# Substitutions in a minibinder against a Panagrolaimus MRG domain-containing protein

Target sequence: MLQTVQSVPNLEEKTSVESFLKKYMEEKKGFKQLCPGHPAADAMIECFLEQLKLDFNMNLMVYLKKEEMKQCLEIFNTKRAAKDETEVTMEEMTELYEKEENRMKLFENPGINFADIYGVLHFARILQSGYDDYEDELPVGDNLPIMLIHDLLSYAENFTSEYA

Starting minibinder: MSFSFFSRSSSHHHHFLRFLVEIFEAILEILRDELEKAREEDGDDDREEIIEALEEAIEQFQKWKEAMEELMQ

Predicted complex (target, then binder):
């Protein structure tokens, strides 16, 4: 559904991925089935969501449409300017992002955080794409990644009207 | 769907599986630390239930992690 939105979506005044995941934790019914009453349940859930945010940051540009890349470059250079770093060209940005070790450094704390800027449209796009790769290779059933993807995508439906 | 300048190249292939494996390994480390703490504490009324729950979770997360690692081969 969200993947059928055309053009370059406006990112302002949308629920960010950060806010979305925080709300998911607060409303947490589906996710608690994975961590029922364990003394470490809160730590496990927090760890999972932090890794999901890292995955979002690490892979966002790979799943941007070509027409969305100018918007991303503007965001990237705004964050660099805030850190007194020089602007980069589109080519320079993509080269920095191409290698995993460079991406990891960009998103370590303190670092760039696309999850504060992009919202559920892009989150769902990445999650659905990962699910599609995963579905072709893994059996369906009681599988943590499949259950989490379905639950997060189901929750994301509450925010789709932001992009109408 | 037309994506950005990045293709789903070999460097990005399995990225989702790799991050899920990393998540499960981090969770397993947390669970194993909590299990060791629970086994070392005496006199807790819920100790046996806590240990059993932690052991079950460790087994389940280990199985999920192994399934994903096998797919990346």
């Amino acid at each position: 559904m969200l993947q059928t939105v055309q053009s370059v979506p406006n990112l302002e005044e949308k629920t960010s991925v950060e806010s979305f995941l925080k709300k998911y934790m607060e409303e947490k019914k589906g996710f608690k089935q994975l961590c029922p009453g364990h003394p470490a349940a809160d730590a496990m859930i927090e760890c999972f969501l932090e890794q999901l945010k890292l995955d979002f940051n690490m892979n966002l540009m790979v799943y941007l449409k070509k027409e969305e890349m100018k918007q991303c470059l503007e965001i990237f250079n705004t964050k660099r300017a805030a850190k007194d770093e020089t602007e980069v060209t589109m080519e320079e940005m993509t080269e920095l992002y191409e290698k995993e070790e460079n991406r990891m450094k960009l998103f370590e704390n303190p670092g760039i955080n696309f999850a504060d800027i992009y919202g559920v449209l892009h989150f769902a796009r990445i999650l659905q794409s990962g699910y599609d790769d995963y579905e072709d290779e893994l059996p369906v059933g009681d599988n943590l990644p499949i259950m989490l993807i379905h639950d997060l995508l189901s929750y994301a439906e509450n925010f789709t009207s932001e992009y109408a | 769907m037309s994506f950005s300048f990045f293709s789903r190249s070999s460097s990005h292939h399995h990225h989702f599986l790799r991050f899920l494996v990393e998540i499960f390994e981090a969770i397993l480390e947390i669970l194993r630390d909590e299990l060791e703490k629970a086994r070392e504490e005496d006199g807790d009324d819920d100790r046996e239930e806590i240990i059993e729950a932690l052991e079950e979770a460790i087994e389940q997360f280990q199985k999920w992690k192994e399934a994903m690692e096998e797919l990346m081969q």

All structures and binding changes reflect a predictive model's assessment of each variant's interface, not measurements.

## The N-terminal loop and helix 1

The first variant combined F3L in the binder's N-terminal loop with L17V in helix 1 and was predicted to be harmless. Leu3 lay against target Met69 and Thr94, whereas Phe3 had met target Tyr63, and Val17 kept the contact with target Tyr134. Neighboring loop contacts were lost as helix 1 gained hydrogen bonds, possibly an even trade. The starting design remained the template, the best design so far and the basis for the next variant.

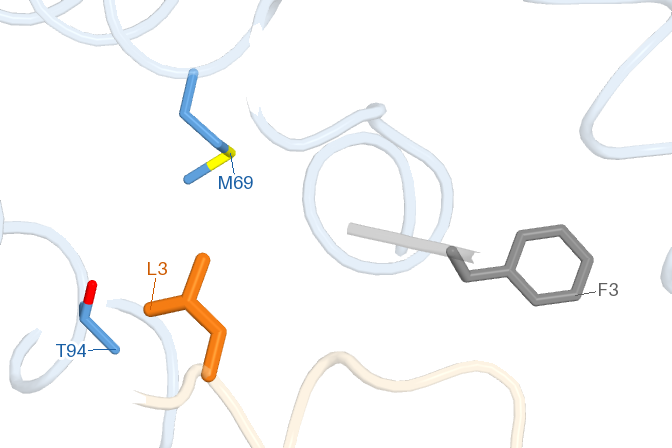
F3L near target Met69 and Thr94, with the old binder overlaid on the new pose, the old side chain gray, the new one orange and target residues blue. Here and below, any dashes link polar atoms that lie close in one sampled model; a bond that most other predictions lack is treated as absent in the text.

## The surface around target His38 and Pro39

L54K, in helix 2, was predicted to destabilize the complex. Leu54 had rested on target Pro39, while the lysine could not be placed reliably. A charged, flexible side chain may be a poor partner for the nonpolar proline ring, and leucine was retained.

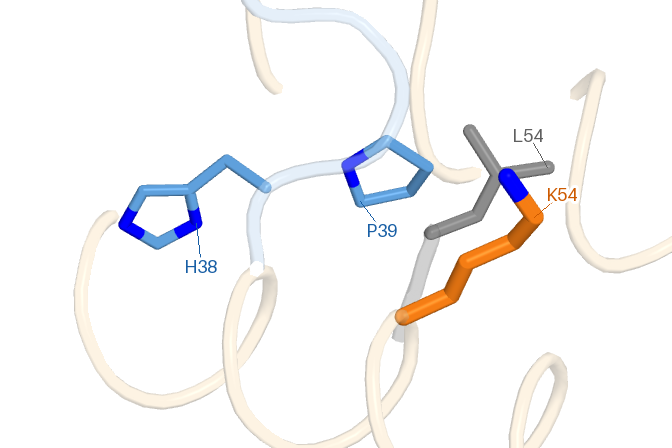
L54K beside target His38 and Pro39.

In helix 1, E34F was predicted to be helpful. Glu34 had only grazed target Ala40, but the phenylalanine covered both Ala40 and Ala43. These small nonpolar residues probably suited an aromatic ring better than a carboxylate. This variant became the template.

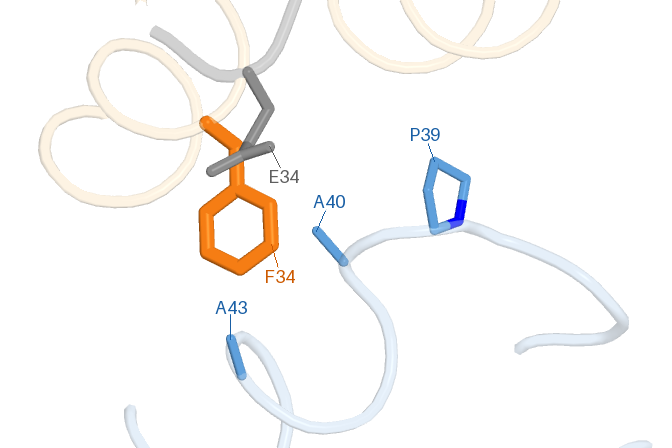
E34F with target Pro39, Ala40 and Ala43.

A57S, in helix 2, was predicted to stabilize the complex greatly. Where alanine had scarcely reached target His38, serine formed a hydrogen bond to it, suggesting that a small hydroxyl supplied a polar partner without crowding. Farther away, binder His15 gained a hydrogen bond to target Asp55. The substitution was carried forward alongside E34F.

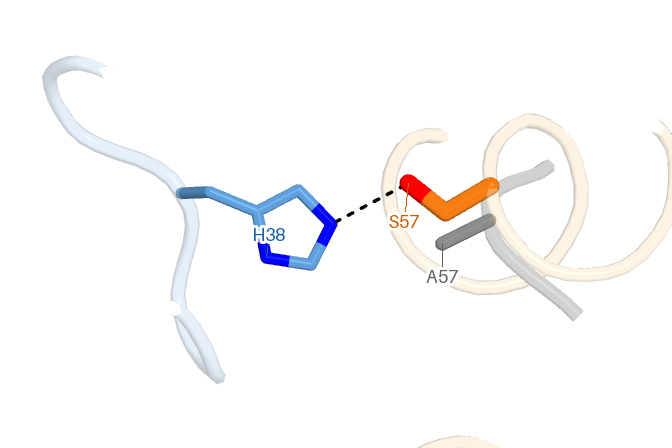
A57S next to target His38.

On this template, L54Y was predicted to be harmful. Tyrosine extended the leucine's contact with target Pro39 to His38, but several contacts elsewhere disappeared, including that between binder Ile30 and target Ala43. The larger ring may have disturbed the seating of the helices, and it was not adopted.

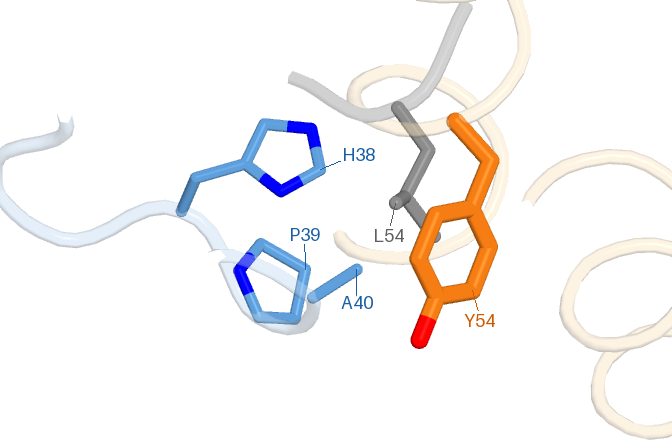
L54Y with target His38, Pro39 and Ala40.

## The aromatic residues of helix 1

F16H was predicted to destabilize the complex. Phe16 had nestled among target Gly130, Tyr131, Tyr134, Ile146 and Ile149. Histidine formed a hydrogen bond to target Tyr63 but lost Tyr131 and the isoleucines, and the binder shifted. New polar bonding apparently could not repay the lost hydrophobic burial, so Phe16 stayed.

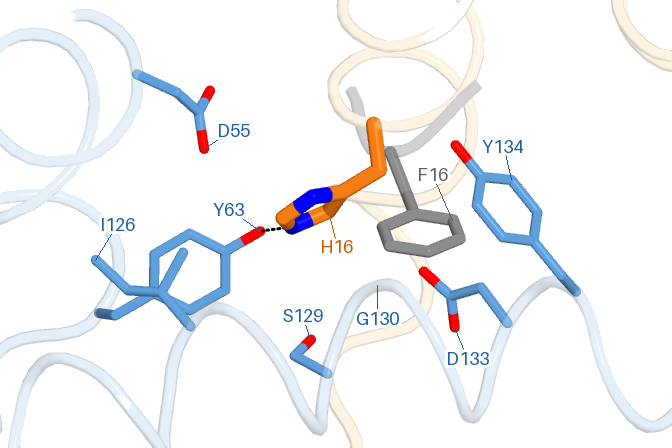
F16H among target residues including Tyr63, Gly130 and Tyr134.

Adding a hydroxyl through F19Y was predicted to be harmful. The ring kept its contacts with target Leu52 and Asp55 and also reached Leu127, while binder His15 lost its hydrogen bond to target Tyr63. Placing a polar group among leucines may have been costly. The template was unchanged.

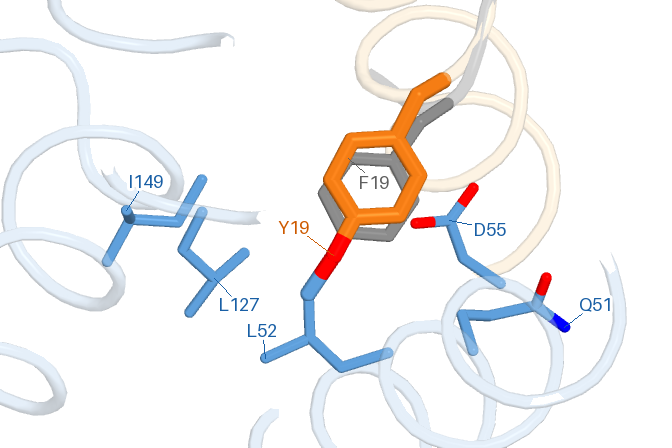
F19Y with target Leu52, Asp55 and Leu127.

## The N-terminal loop and helix 2

The loop substitution F5I was predicted to be harmless. Phe5 had lain against target Met69 and Met90, whereas isoleucine found no lasting partner, which suggested that the methionine contacts contributed little. The substitution was not kept.

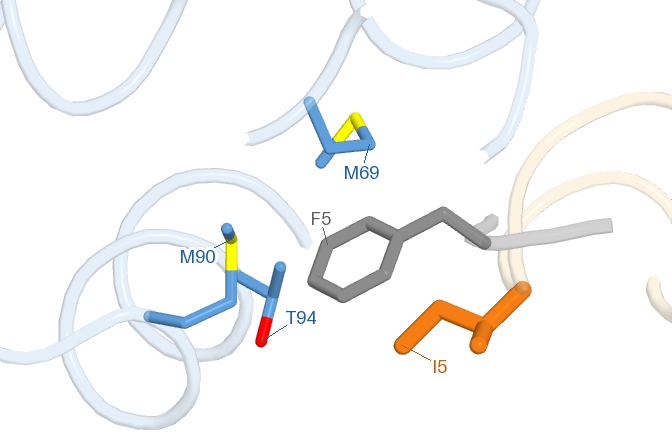
F5I near target Met69, Met90 and Thr94.

At the next position, F6Y was predicted to leave stability about the same. The side chain left target Met61, Val62, Thr94 and Tyr97 for Tyr63 and Lys65, and binder Phe3 and Phe5 also lost contacts. The loop seemed able to adopt different arrangements of similar value. Phe6 remained in the template.

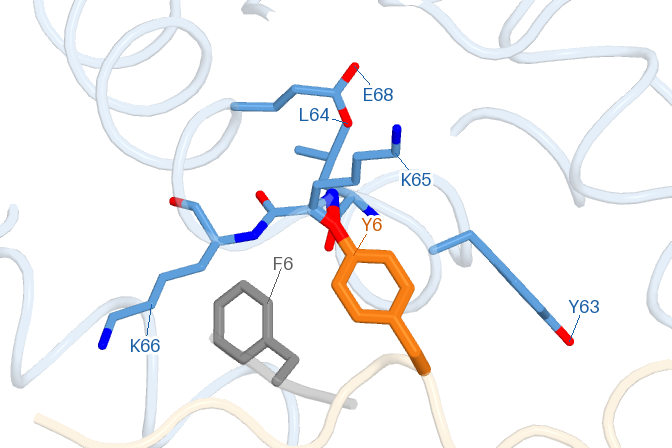
F6Y near target Tyr63 and Lys65, with the old binder overlaid on the new pose.

Pairing F6L with L54F was predicted to be severely harmful. Leu6 held none of the phenylalanine's contacts, while Phe54 spread from target Pro39 onto His38 and Ala40, and binder Phe34 lost touch with target Pro39. Crowding at position 54 would agree with L54Y, although the effects of the two substitutions could not be separated. Both were discarded.

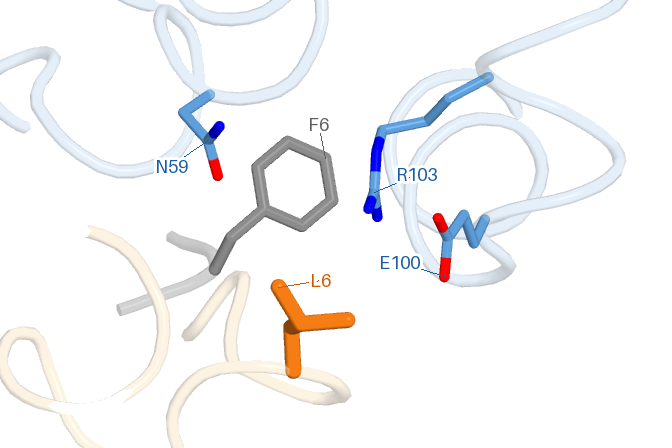
F6L with target Asn59, Glu100 and Arg103, the old binder superimposed on the new pose.

## Helix 1 beside target Leu52 and Asp55

Removing a side chain with F19G was predicted to be harmless. Glycine only brushed target Asp55, and binder Ile23 took up the contact with target Leu52, perhaps compensating for the missing ring. Binder His15 lost its hydrogen bonds to target Asp55 and Tyr63, so the F19Y penalty more likely arose from the added hydroxyl than from the broken Tyr63 bond. The template kept Phe19.

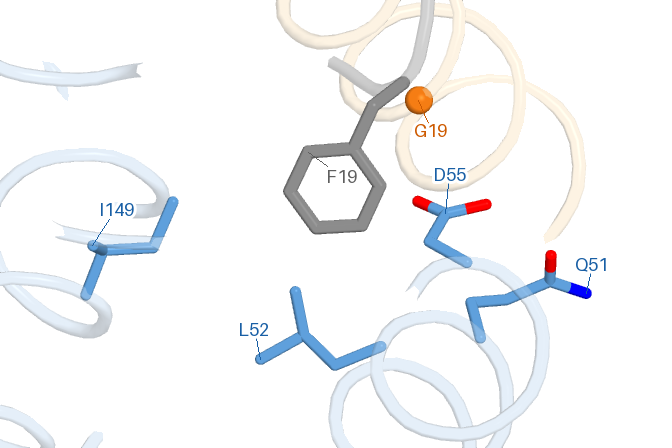
F19G with target Gln51, Leu52, Asp55 and Ile149.

## The binder's N-terminus

F5L was predicted to be neutral. The phenylalanine's packing against target Met69 and Met90 gave way to glancing contacts with Lys66, Met90 and Thr94. As with F5I, the ring appeared dispensable, and the template stood.

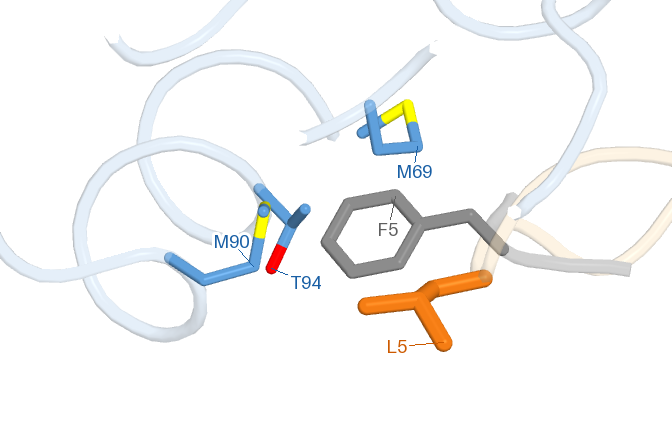
F5L beside target Met69, Met90 and Thr94.

At the tip of the chain, M1L was predicted to be harmless. Methionine had leaned on target Lys65, whereas leucine hardly reached Glu67. Binder Ser2 gained a backbone hydrogen bond with target Lys66 without evident net benefit, and the variant was set aside.

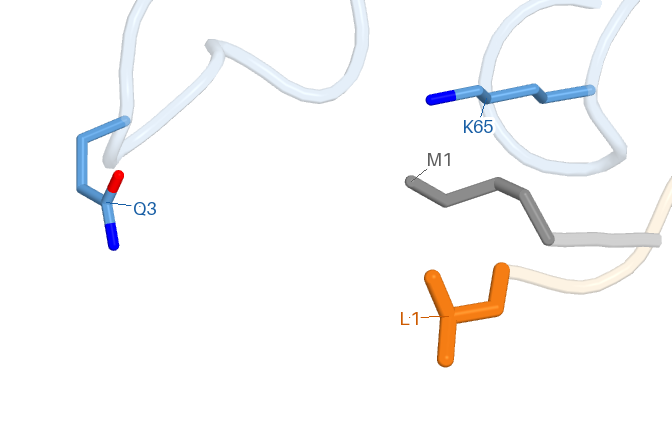
M1L with target Gln3 and Lys65.

Introducing a charge through F3K was predicted neither to stabilize nor to destabilize the complex appreciably. Phe3 had touched target Tyr63 and Lys65, while lysine made no persistent contact and presumably faced solvent. It was not carried forward.

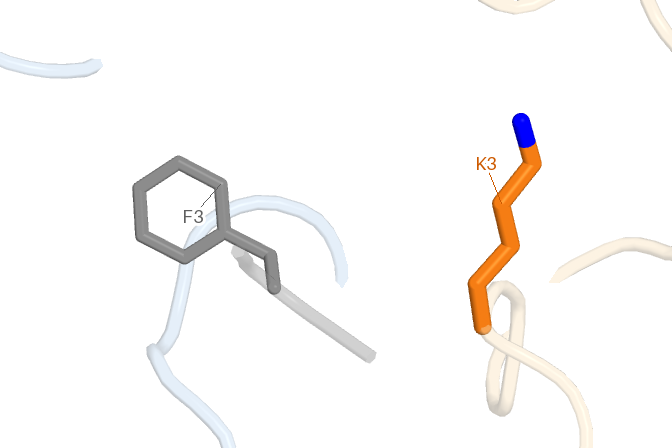
F3K, with the old binder overlaid on the new pose and no target residue near enough to draw.

## The target-facing sides of the helices

Together, H15T in helix 1 and W64N in helix 2 were predicted to destabilize the complex. Thr15 still touched target Asn59 but lacked the histidine's hydrogen bonds to Asp55, Asn59 and Tyr63. Trp64 had covered target Asn143, Leu144 and Pro145, whereas the smaller, polar asparagine met only Pro139. Either loss could have been responsible, and neither substitution was retained.

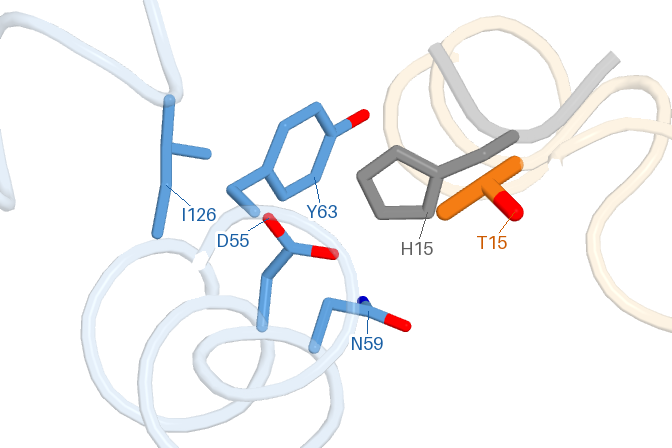
H15T with target Asp55, Asn59 and Tyr63.

A variant carrying E22Q and I30V, both in helix 1, was predicted to be helpful. Glu22 had sat close to the similarly charged target Glu100, while the neutral glutamine lightly touched target Gln51. Val30 preserved the isoleucine's contacts with target Ala43 and Cys47. Relief of charge repulsion was a plausible explanation, but neither substitution was tested alone. Both entered the template.

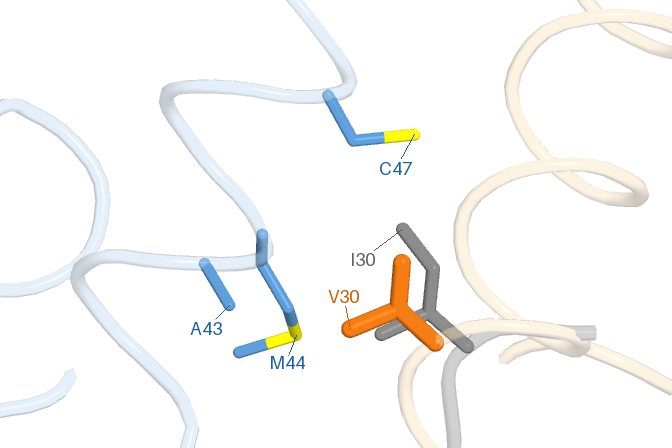
I30V against target Ala43, Met44 and Cys47.

I27Y, in the same helix, was predicted to destabilize the complex sharply. Isoleucine had fitted against target Phe31, Met44 and Cys47. Tyrosine left Phe31, hydrogen-bonded to the Met44 backbone and extended to Phe48, Leu144 and Pro145. Meanwhile, binder Phe61 lost target Pro145 and binder Trp64 lost target Leu144, suggesting that the bulky ring intruded on surface used by helix 2. Ile27 stayed.

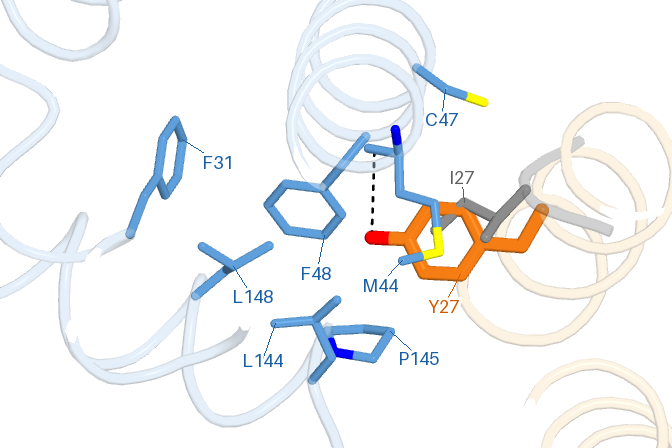
I27Y among target Phe31, Met44, Cys47, Phe48, Leu144 and Pro145.

## The edge at target Val62 and Tyr63

H12P was predicted to be harmless. Proline kept the histidine's contact with target Tyr63 and added Val62, while binder Phe6 lost target Thr94. Proline often disrupts helices, but was probably tolerated because it lay near the start of helix 1. The template did not change.

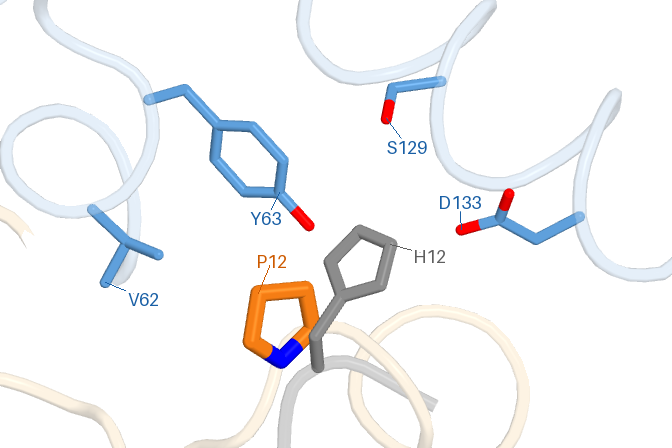
H12P near target Val62 and Tyr63.

In the loop, R8K was predicted to have little effect on stability. Arginine had lain along target Val62 and Tyr63, whereas lysine kept the charge but had no consistent partner. These loop contacts also seemed expendable, and the substitution was not adopted.

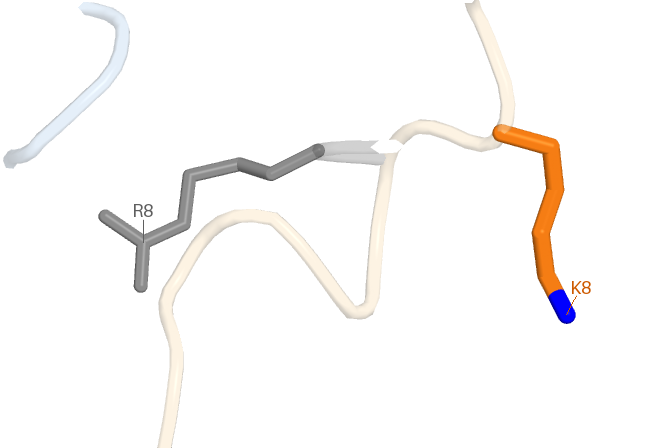
R8K, with the old binder superimposed on the new pose and no target residue close enough to show.

## The interface as a whole

The best design carried E22Q, I30V, E34F and A57S, which together were predicted to stabilize the complex greatly relative to the start. Its interface was modelled with confidence.

Final minibinder: MSFSFFSRSSSHHHHFLRFLVQIFEAILEVLRDFLEKAREEDGDDDREEIIEALEESIEQFQKWKEAMEELMQ

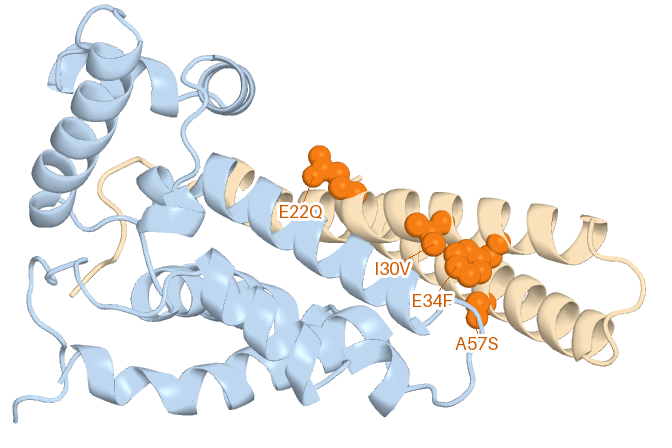
The final complex, with the target pale blue, the binder pale orange and side chains that differ from the start as orange spheres.

The predictions favored a binder that met this target with closely fitted nonpolar side chains on two helices. These included Phe16 against target Ile146 and Ile149, Ile27 against target Met44, Phe34 over target Ala40 and Ala43, and Leu54 on target Pro39. The largest predicted gain came from a small hydrogen-bonding residue, Ser57, beside target His38. Neutral Gln22 with compact Val30 was favored as a pair, as was retaining polar His15 together with aromatic Trp64.

The predictions disfavored tyrosine at binder positions 19, 27 and 54, histidine at 16 and lysine at 54. Extra contacts did not help where they appeared to bring crowding or to put polar groups on nonpolar surface. Single substitutions in the N-terminal loop made little predicted difference, which pointed to the helices as the place where side-chain size and polarity mattered most.